# Fitting a minibinder to a CinA C-terminal domain

How does a small helical protein hold on to a surface that mixes aromatic rings, amides and charges? Rings favor nonpolar cover, while polar groups need partners to replace the water they lose. This site, on a CinA C-terminal domain-containing protein from Lactobacillales, presents all three across helices, strands and loops.

The target sequence: MTLEETLVNELLSRHITITAAESLTAGEFQSTLGNVPGVSEVFEGGFVTYSNQVKEQLLQIPSEVIDENGVVSEPTAIWMANQARSIMNKDLGVSFTGVAGPDTLEGDPAGTVWIGIAYGTQYTYAKQFHFTGDRNQIRAAAVKAGLEMALDMIHRY

The starting 93-residue binder: NPPNPRDLEGETPEERQERLMDGIEGNIRDTRYEIEVIRRAIRKLEENRRNNPGMSEEDRRRDEELMRKYRRMLEQLLEKLRALEARLEELAQ

Predicted complex (target, then binder):
Amino acid sequence: MTLEETLVNELLSRHITITAAESLTAGEFQSTLGNVPGVSEVFEGGFVTYSNQVKEQLLQIPSEVIDENGVVSEPTAIWMANQARSIMNKDLGVSFTGVAGPDTLEGDPAGTVWIGIAYGTQYTYAKQFHFTGDRNQIRAAAVKAGLEMALDMIHRY
Amino acid sequence: NPPNPRDLEGETPEERQERLMDGIEGNIRDTRYEIEVIRRAIRKLEENRRNNPGMSEEDRRRDEELMRKYRRMLEQLLEKLRALEARLEELAQ
């Protein structure tokens, strides 16, 4: 059973809804959820916010967050997850911001990724990863980590 | 909001309490930062209105919409903070 099948089956059985805000992963996390039959019961959509401006416009993140912390950062990932969850009115929000490469960004090398997760209003955190590989491998690794973090969150809380 | 937190395998009651309290304390810290950011953003919009009486109608309308959204976000964050503080107090008993 795939990781996304495991997650979606848990979400369905527990009636937990999910959304996401994706930067570097460019929709791959949400597409991966979409592979699972029945996912529409818990997943209605989300965001692909590839630029700073789109994060500010669609997720209503104050520019100060990105200006002060950088776009690839713990606070930005937390804001993205919280805002996606709140705007979509879902239980769980997952966010992805990082450097797919090959170039660096904000002094961070390719493979630097922050993944945020918000479960309701009580449980929110972000985690930093340092993935290796080419652009597509980094994005795929980030998606896998996001699925693992979501499953861990609902198992712990 | 999520249901009651689950026990972890092999976790003592003291370890569970510490884990849950640490999580809530981290979220309180993050929520307080979020409140600080929103208050600064609101203050900036208020200053812009006061300092730019010749602001275009389009710019003024955009700022008013942002102000309403930020005030709503601030209210939600303050409510979230109160709930987190209450939850932390509950866990500490």
């Amino acid at each position: 059973m795939t990781l996304e099948e495991t997650l979606v089956n848990e979400l369905l059985s527990r009636h937990i809804t999910i959304t996401a805000a994706e930067s570097l992963t460019a929709g791959e996390f949400q597409s991966t959820l979409g592979n699972v039959p029945g996912v529409s019961e818990v997943f209605e959509g989300g965001f692909v916010t590839y630029s700073n401006q789109v994060k500010e416009q669609l997720l209503q993140i104050p520019s100060e967050v990105i200006d002060e912390n950088g776009v690839v950062s713990e606070p930005t990932a937390i804001w993205m997850a919280n805002q996606a969850r709140s705007i979509m009115n879902k239980d769980l929000g997952v966010s992805f911001t990082g450097v797919a490469g090959p170039d660096t960004l904000e002094g961070d090398p390719a493979g630097t990724v922050w993944i945020g997760i918000a479960y309701g209003t009580q449980y929110t955190y972000a985690k930093q990863f340092h993935f290796t590989g080419d652009r597509n491998q980094i994005r795929a690794a980030a998606v896998k980590a996001g699925l693992e973090m979501a499953l861990d969150m609902i198992h712990r809380y | 909001n999520p249901p009651n937190p689950r026990d972890l395998e092999g976790e003592t009651p003291e370890e569970r309490q510490e884990r849950l309290m640490d999580g809530i304390e981290g979220n309180i810290r993050d929520t307080r930062y979020e409140i600080e950011v929103i208050r600064r953003a609101i203050r900036k919009l208020e200053e812009n209105r006061r300092n730019n009486p010749g602001m275009s109608e389009e710019d003024r309308r955009r700022d008013e919409e942002l102000m309403r959204k930020y005030r709503r976000m601030l209210e939600q964050l303050l409510e979230k903070l109160r709930a987190l503080e209450a939850r932390l107090e509950e866990l500490a008993q």

Every structure and outcome here is computed, and none is measured. Each swap changes the binder, and each variant is compared with the reference, the best design so far.

## N4V

Is the N4V variant predicted to bind less well than the reference? No, about as well. In the binder's opening loop, Asn4 only grazes target Tyr157, and valine does likewise. Small packing gains elsewhere bring no advantage, so the reference stays.

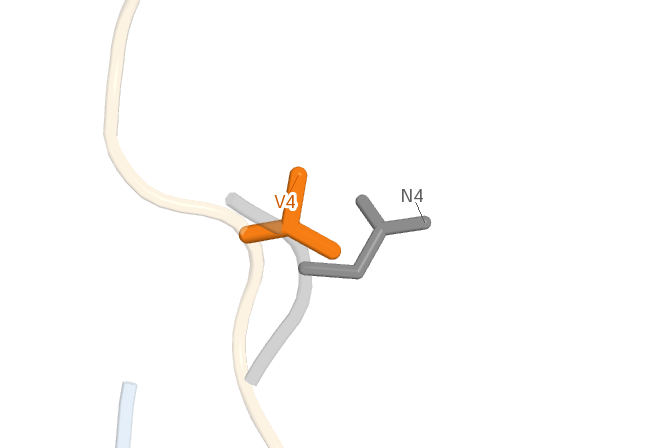
N4V, with no target residue near enough to draw; close-ups show old side chains gray, new ones orange and target residues blue. Dashes in these pictures mark polar contacts in a single prediction; the text goes by what most predictions agree on, which may be fewer bonds.

## P3Y + R19S

Is P3Y + R19S a predicted gain in affinity? No, affinity is about unchanged. Loop residue Pro3 only brushes the target, while Arg19, in helix 1, sits near the like charge of target Arg156. Neither replacement keeps a steady contact, and removing that possible repulsion yields no net benefit in this pair.

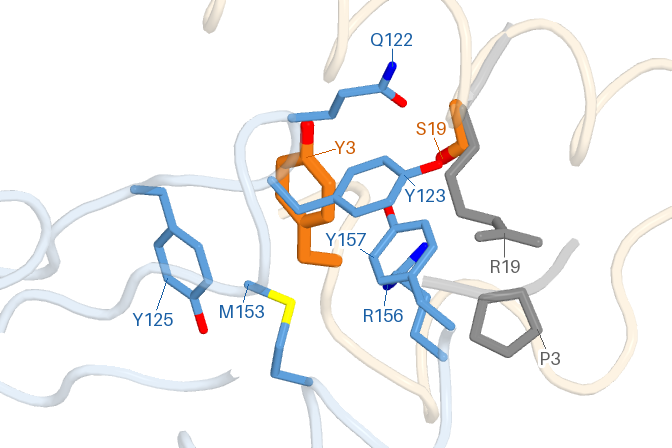
P3Y + R19S, the old binder laid onto the new pose, with target Tyr123, Arg156 and Tyr157.

## E34I

Suppose E34I is introduced: is binding predicted to drop? Yes, steeply. Glu34, in helix 1, packs against target Trp79, but with isoleucine no reliable binding arrangement emerges. A greasy side chain might seem ideal beside tryptophan, yet this position may need a flexible one with a polar tip.

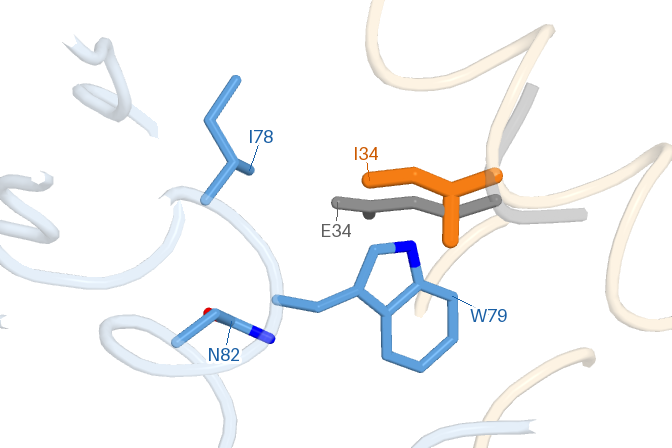
E34I beside target Ile78, Trp79 and Asn82.

## R19V + K44E

True or false: R19V + K44E and the reference are predicted to bind about equally? False; the variant fares far worse and has no dependable placement. Both positions lie in helix 1, Arg19 near target Arg156 and Lys44 grazing target Glu64. A new glutamate could repel Glu64, though valine may share the blame.

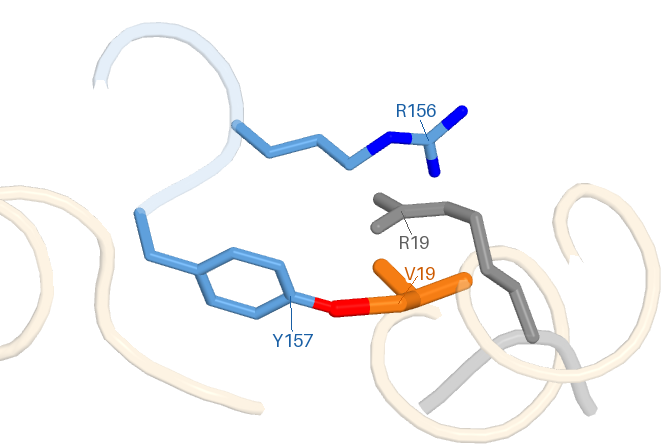
R19V near target Arg156 and Tyr157.

## N27L + E34Y

Should we expect N27L + E34Y to bind worse than the reference? Yes, far worse, and its position on the target is uncertain. In helix 1, Asn27 hydrogen-bonds to the backbone of target Gln122, which leucine's side chain cannot do. Tyrosine may also be too bulky where Glu34 meets target Trp79. Either swap could be responsible.

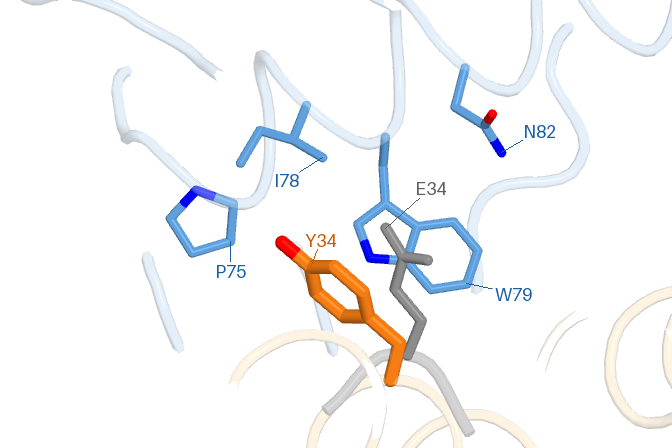
E34Y with target Pro75, Ile78, Trp79 and Asn82.

## P2E + R39Q

Is P2E + R39Q expected to enhance or reduce affinity? Neither. Loop residue Pro2 packs on target Tyr119 and Tyr123, contacts that glutamate gives up, while position 39 in helix 1 has no steady partner either way. Binder Asp30 gains packing on target Ile78. The proline's contacts appear dispensable, and the reference stands.

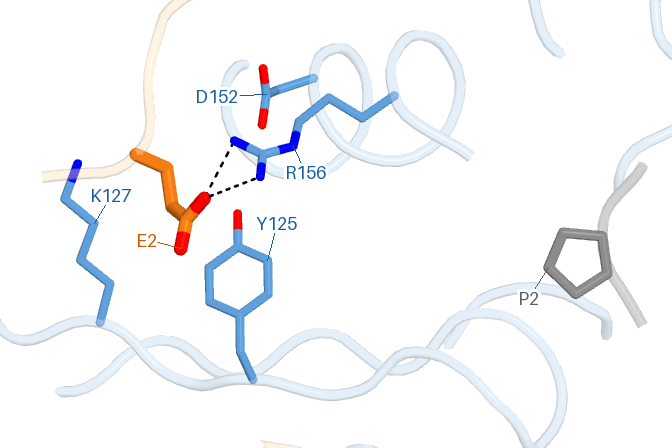
P2E, the old binder laid onto the new pose, with target Tyr125, Lys127, Asp152 and Arg156.

## G26R

Is the G26R variant predicted to bind less well than the reference? No, it binds better in the model and becomes the reference. Gly26, in helix 1, has no steady contact; arginine lightly touches target Thr124, Tyr125 and Tyr157, and binder Ile24 now packs on target Gln122. Replacing a flexible glycine may also steady the helix.

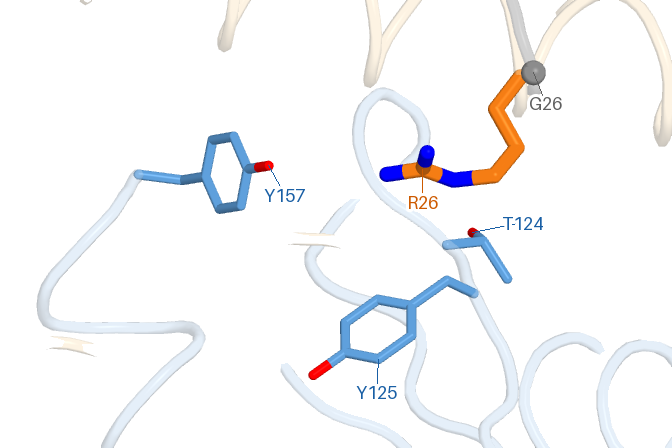
G26R with target Thr124, Tyr125 and Tyr157.

## R16D + K44N

Is R16D + K44N a predicted gain in affinity? No, it is a large loss, with no trustworthy arrangement. Both swaps remove positive charge from helix 1. Arg16 has no steady partner and Lys44 only skims target Glu64, so contacts explain little; weaker attraction to the target's acidic groups is one possibility.

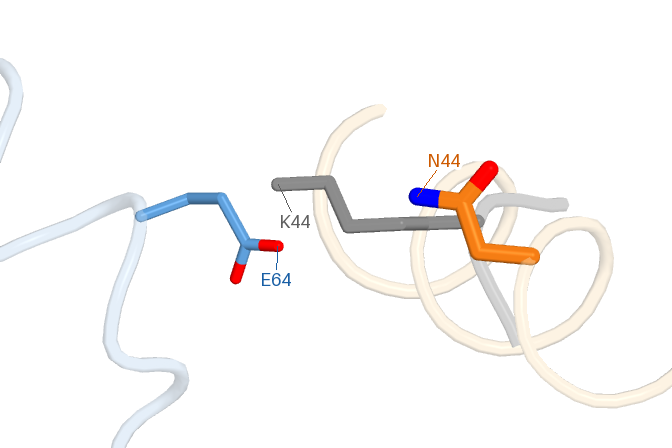
K44N near target Glu64.

## K44Q + K80I

If we introduce K44Q + K80I, is binding predicted to drop? Yes, sharply, and the binder finds no convincing seat. Glutamine removes the helix 1 charge near target Glu64, while isoleucine replaces Lys80, which packs from helix 2 on target Thr121. Losing the charge at 44 again accompanies a large loss, but never as a lone swap.

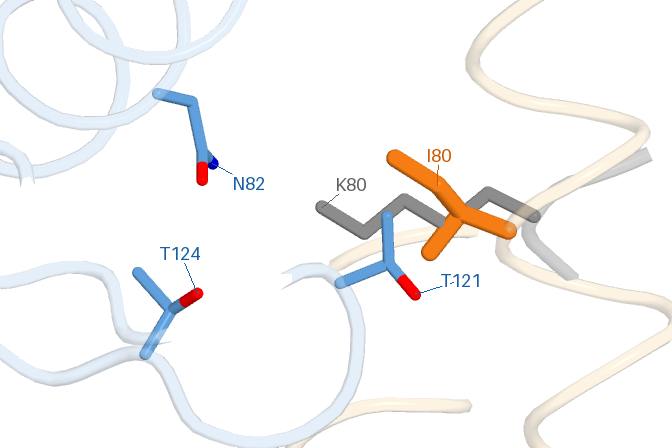
K80I, the variant laid onto the earlier design's pose, with target Asn82, Thr121 and Thr124.

## E34I + M73H

True or false: E34I + M73H is predicted to match the reference? False; it does far worse, without a reliable fit. In this reference, Glu34 packs on target Trp79 and hydrogen-bonds to target Asn82, while Met73 meets the same tryptophan from helix 2. E34I alone was already damaging, so histidine's effect is unclear, though it provides no rescue.

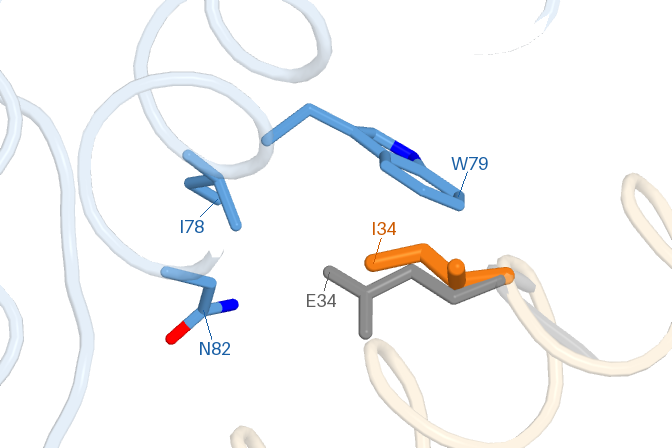
E34I, the variant laid onto the earlier design's pose, with target Ile78, Trp79 and Asn82.

## N1Y + K69N

Would we expect N1Y + K69N to bind worse than the reference? No, about the same. At the loop's tip, tyrosine packs on target Tyr125, where Asn1 had no steady partner. In helix 2, Asn69 hydrogen-bonds to target Gln60 in place of lysine's packing. But the binder shifts, and its Leu8, Leu20 and Ile24 lose contacts, perhaps cancelling the gains. The reference is retained.

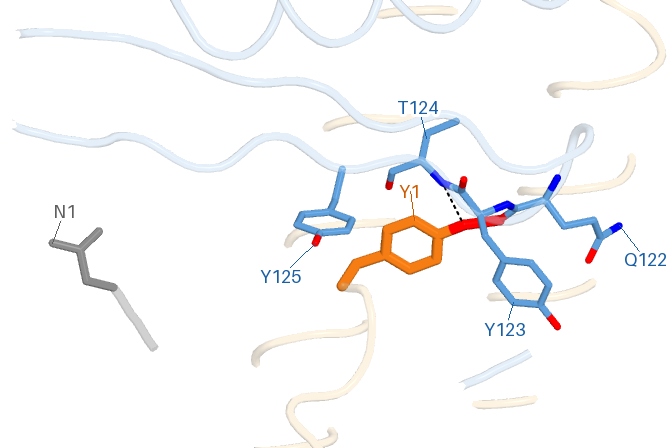
N1Y, the old binder laid onto the new pose, with target Gln122, Tyr123, Thr124 and Tyr125.

## E34Q + K44R

Is E34Q + K44R expected to enhance or reduce affinity? To enhance it, and both helix 1 swaps carry forward. Gln34 keeps glutamate's packing on target Trp79 but drops the hydrogen bond to target Asn82, so shape and polarity may matter more than charge. Arg44 turns lysine's glancing contact with target Glu64 into a salt bridge. That bridge plausibly helps, although the swaps cannot be credited separately.

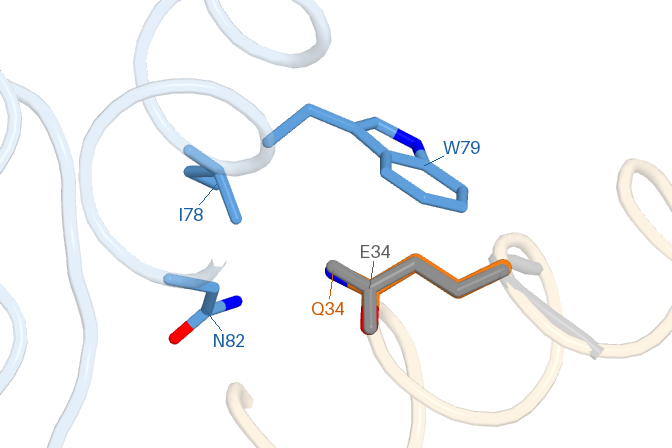
E34Q with target Ile78, Trp79 and Asn82.

## Q17R + G23A

Is the Q17R + G23A variant predicted to bind less well than the reference? No, better, and it takes over as the reference. In helix 1, position 17 has no steady contact before or after. Gly23 merely grazes target Gln122, whereas alanine packs on target Tyr123 and Tyr157. Its methyl group and preference for helices make it the likelier contributor.

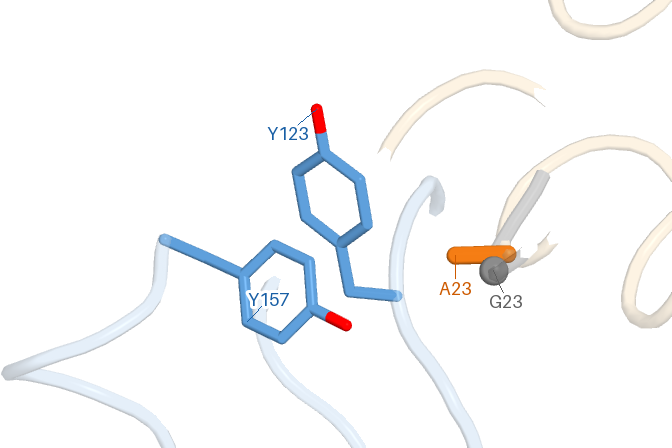
G23A with target Tyr123 and Tyr157.

## D7E + L84F

Is D7E + L84F a predicted gain in affinity? No, affinity falls, and the variant is set aside. Loop position 7 stays without a steady partner. In helix 2, phenylalanine packs on target Gln122 as Leu84 does, and binder Arg87 gains a hydrogen bond there. However, binder Ile24 loses its packing on target Gln122 and Tyr123, and binder Asn27 its bond to the backbone of target Thr121. The larger ring may disturb these neighbors.

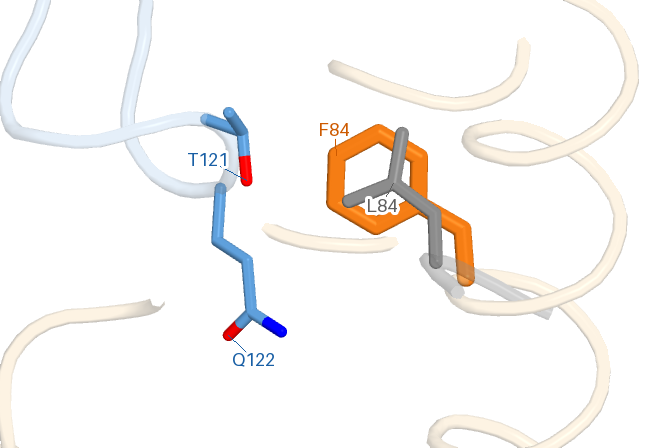
L84F with target Thr121 and Gln122.

## Y33S + K69L

Assume Y33S + K69L is introduced: is binding predicted to drop? No, it is predicted to rise, and both swaps are kept. Serine abandons the hydrogen bonds that Tyr33 makes from helix 1 to target Glu68 and Asn69. In helix 2, leucine preserves lysine's packing on target Gln60 without the charge. Binder Asn27 gains packing on target Gln122, and binder Val37 on target Trp79, suggesting a snugger fit that may owe to either swap.

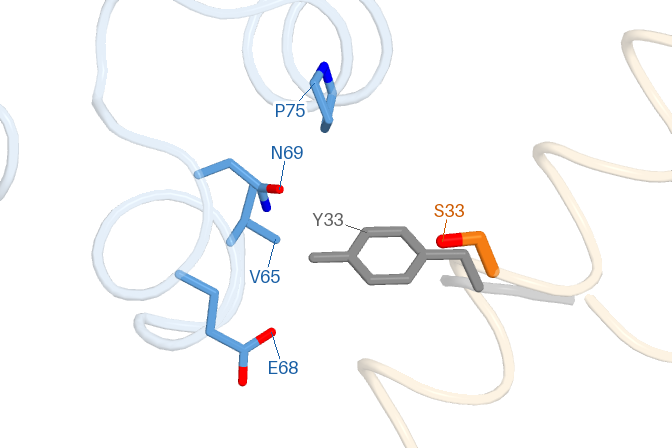
Y33S with target Val65, Glu68, Asn69 and Pro75.

## What this target favors

The best design overall carries Q17R + G23A + G26R + Y33S + E34Q + K44R + K69L. It is predicted to bind far better than the start, with a confidently modelled interface.

Its sequence: NPPNPRDLEGETPEERRERLMDAIERNIRDTRSQIEVIRRAIRRLEENRRNNPGMSEEDRRRDEELMRLYRRMLEQLLEKLRALEARLEELAQ

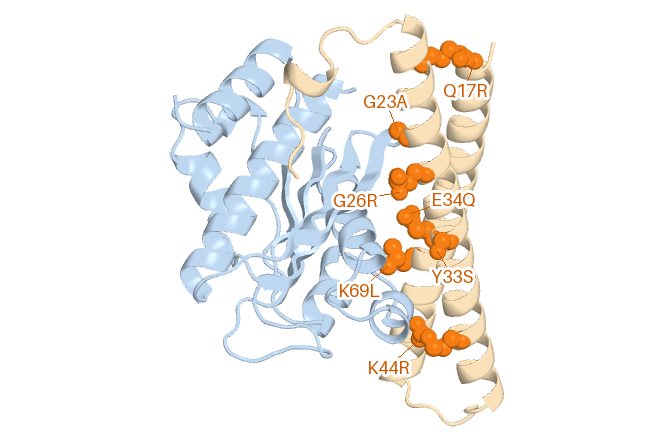
The whole final complex, target pale blue and binder pale orange, with side chains that differ from the start as orange spheres.

The predictions favor nonpolar cover in two patches. Binder Leu20, Ala23 and Ile24 lie against the target's Gln122, Tyr123 and Tyr157, while binder Val37, Ile38, Ala41, Tyr70 and Met73 cover target Pro62 and Trp79. From helix 2, Leu69, Lys80 and Leu84 add packing on target Gln60, Thr121 and Gln122, respectively.

Polar groups complete the fit. The favored binder has an amide at 27 for the backbone of target Thr121 and Gln122, a flexible polar side chain at 34, and arginines at 40 and 44 for target Glu68 and Glu64. Arginine also beats glycine at 26, despite making little contact.

The predictions argue against isoleucine at 34. Less firmly, because these swaps come in pairs, they discourage tyrosine at 34, leucine at 27, phenylalanine at 84 and loss of the positive charge at 44. Swaps in the binder's first few residues bring no predicted gain.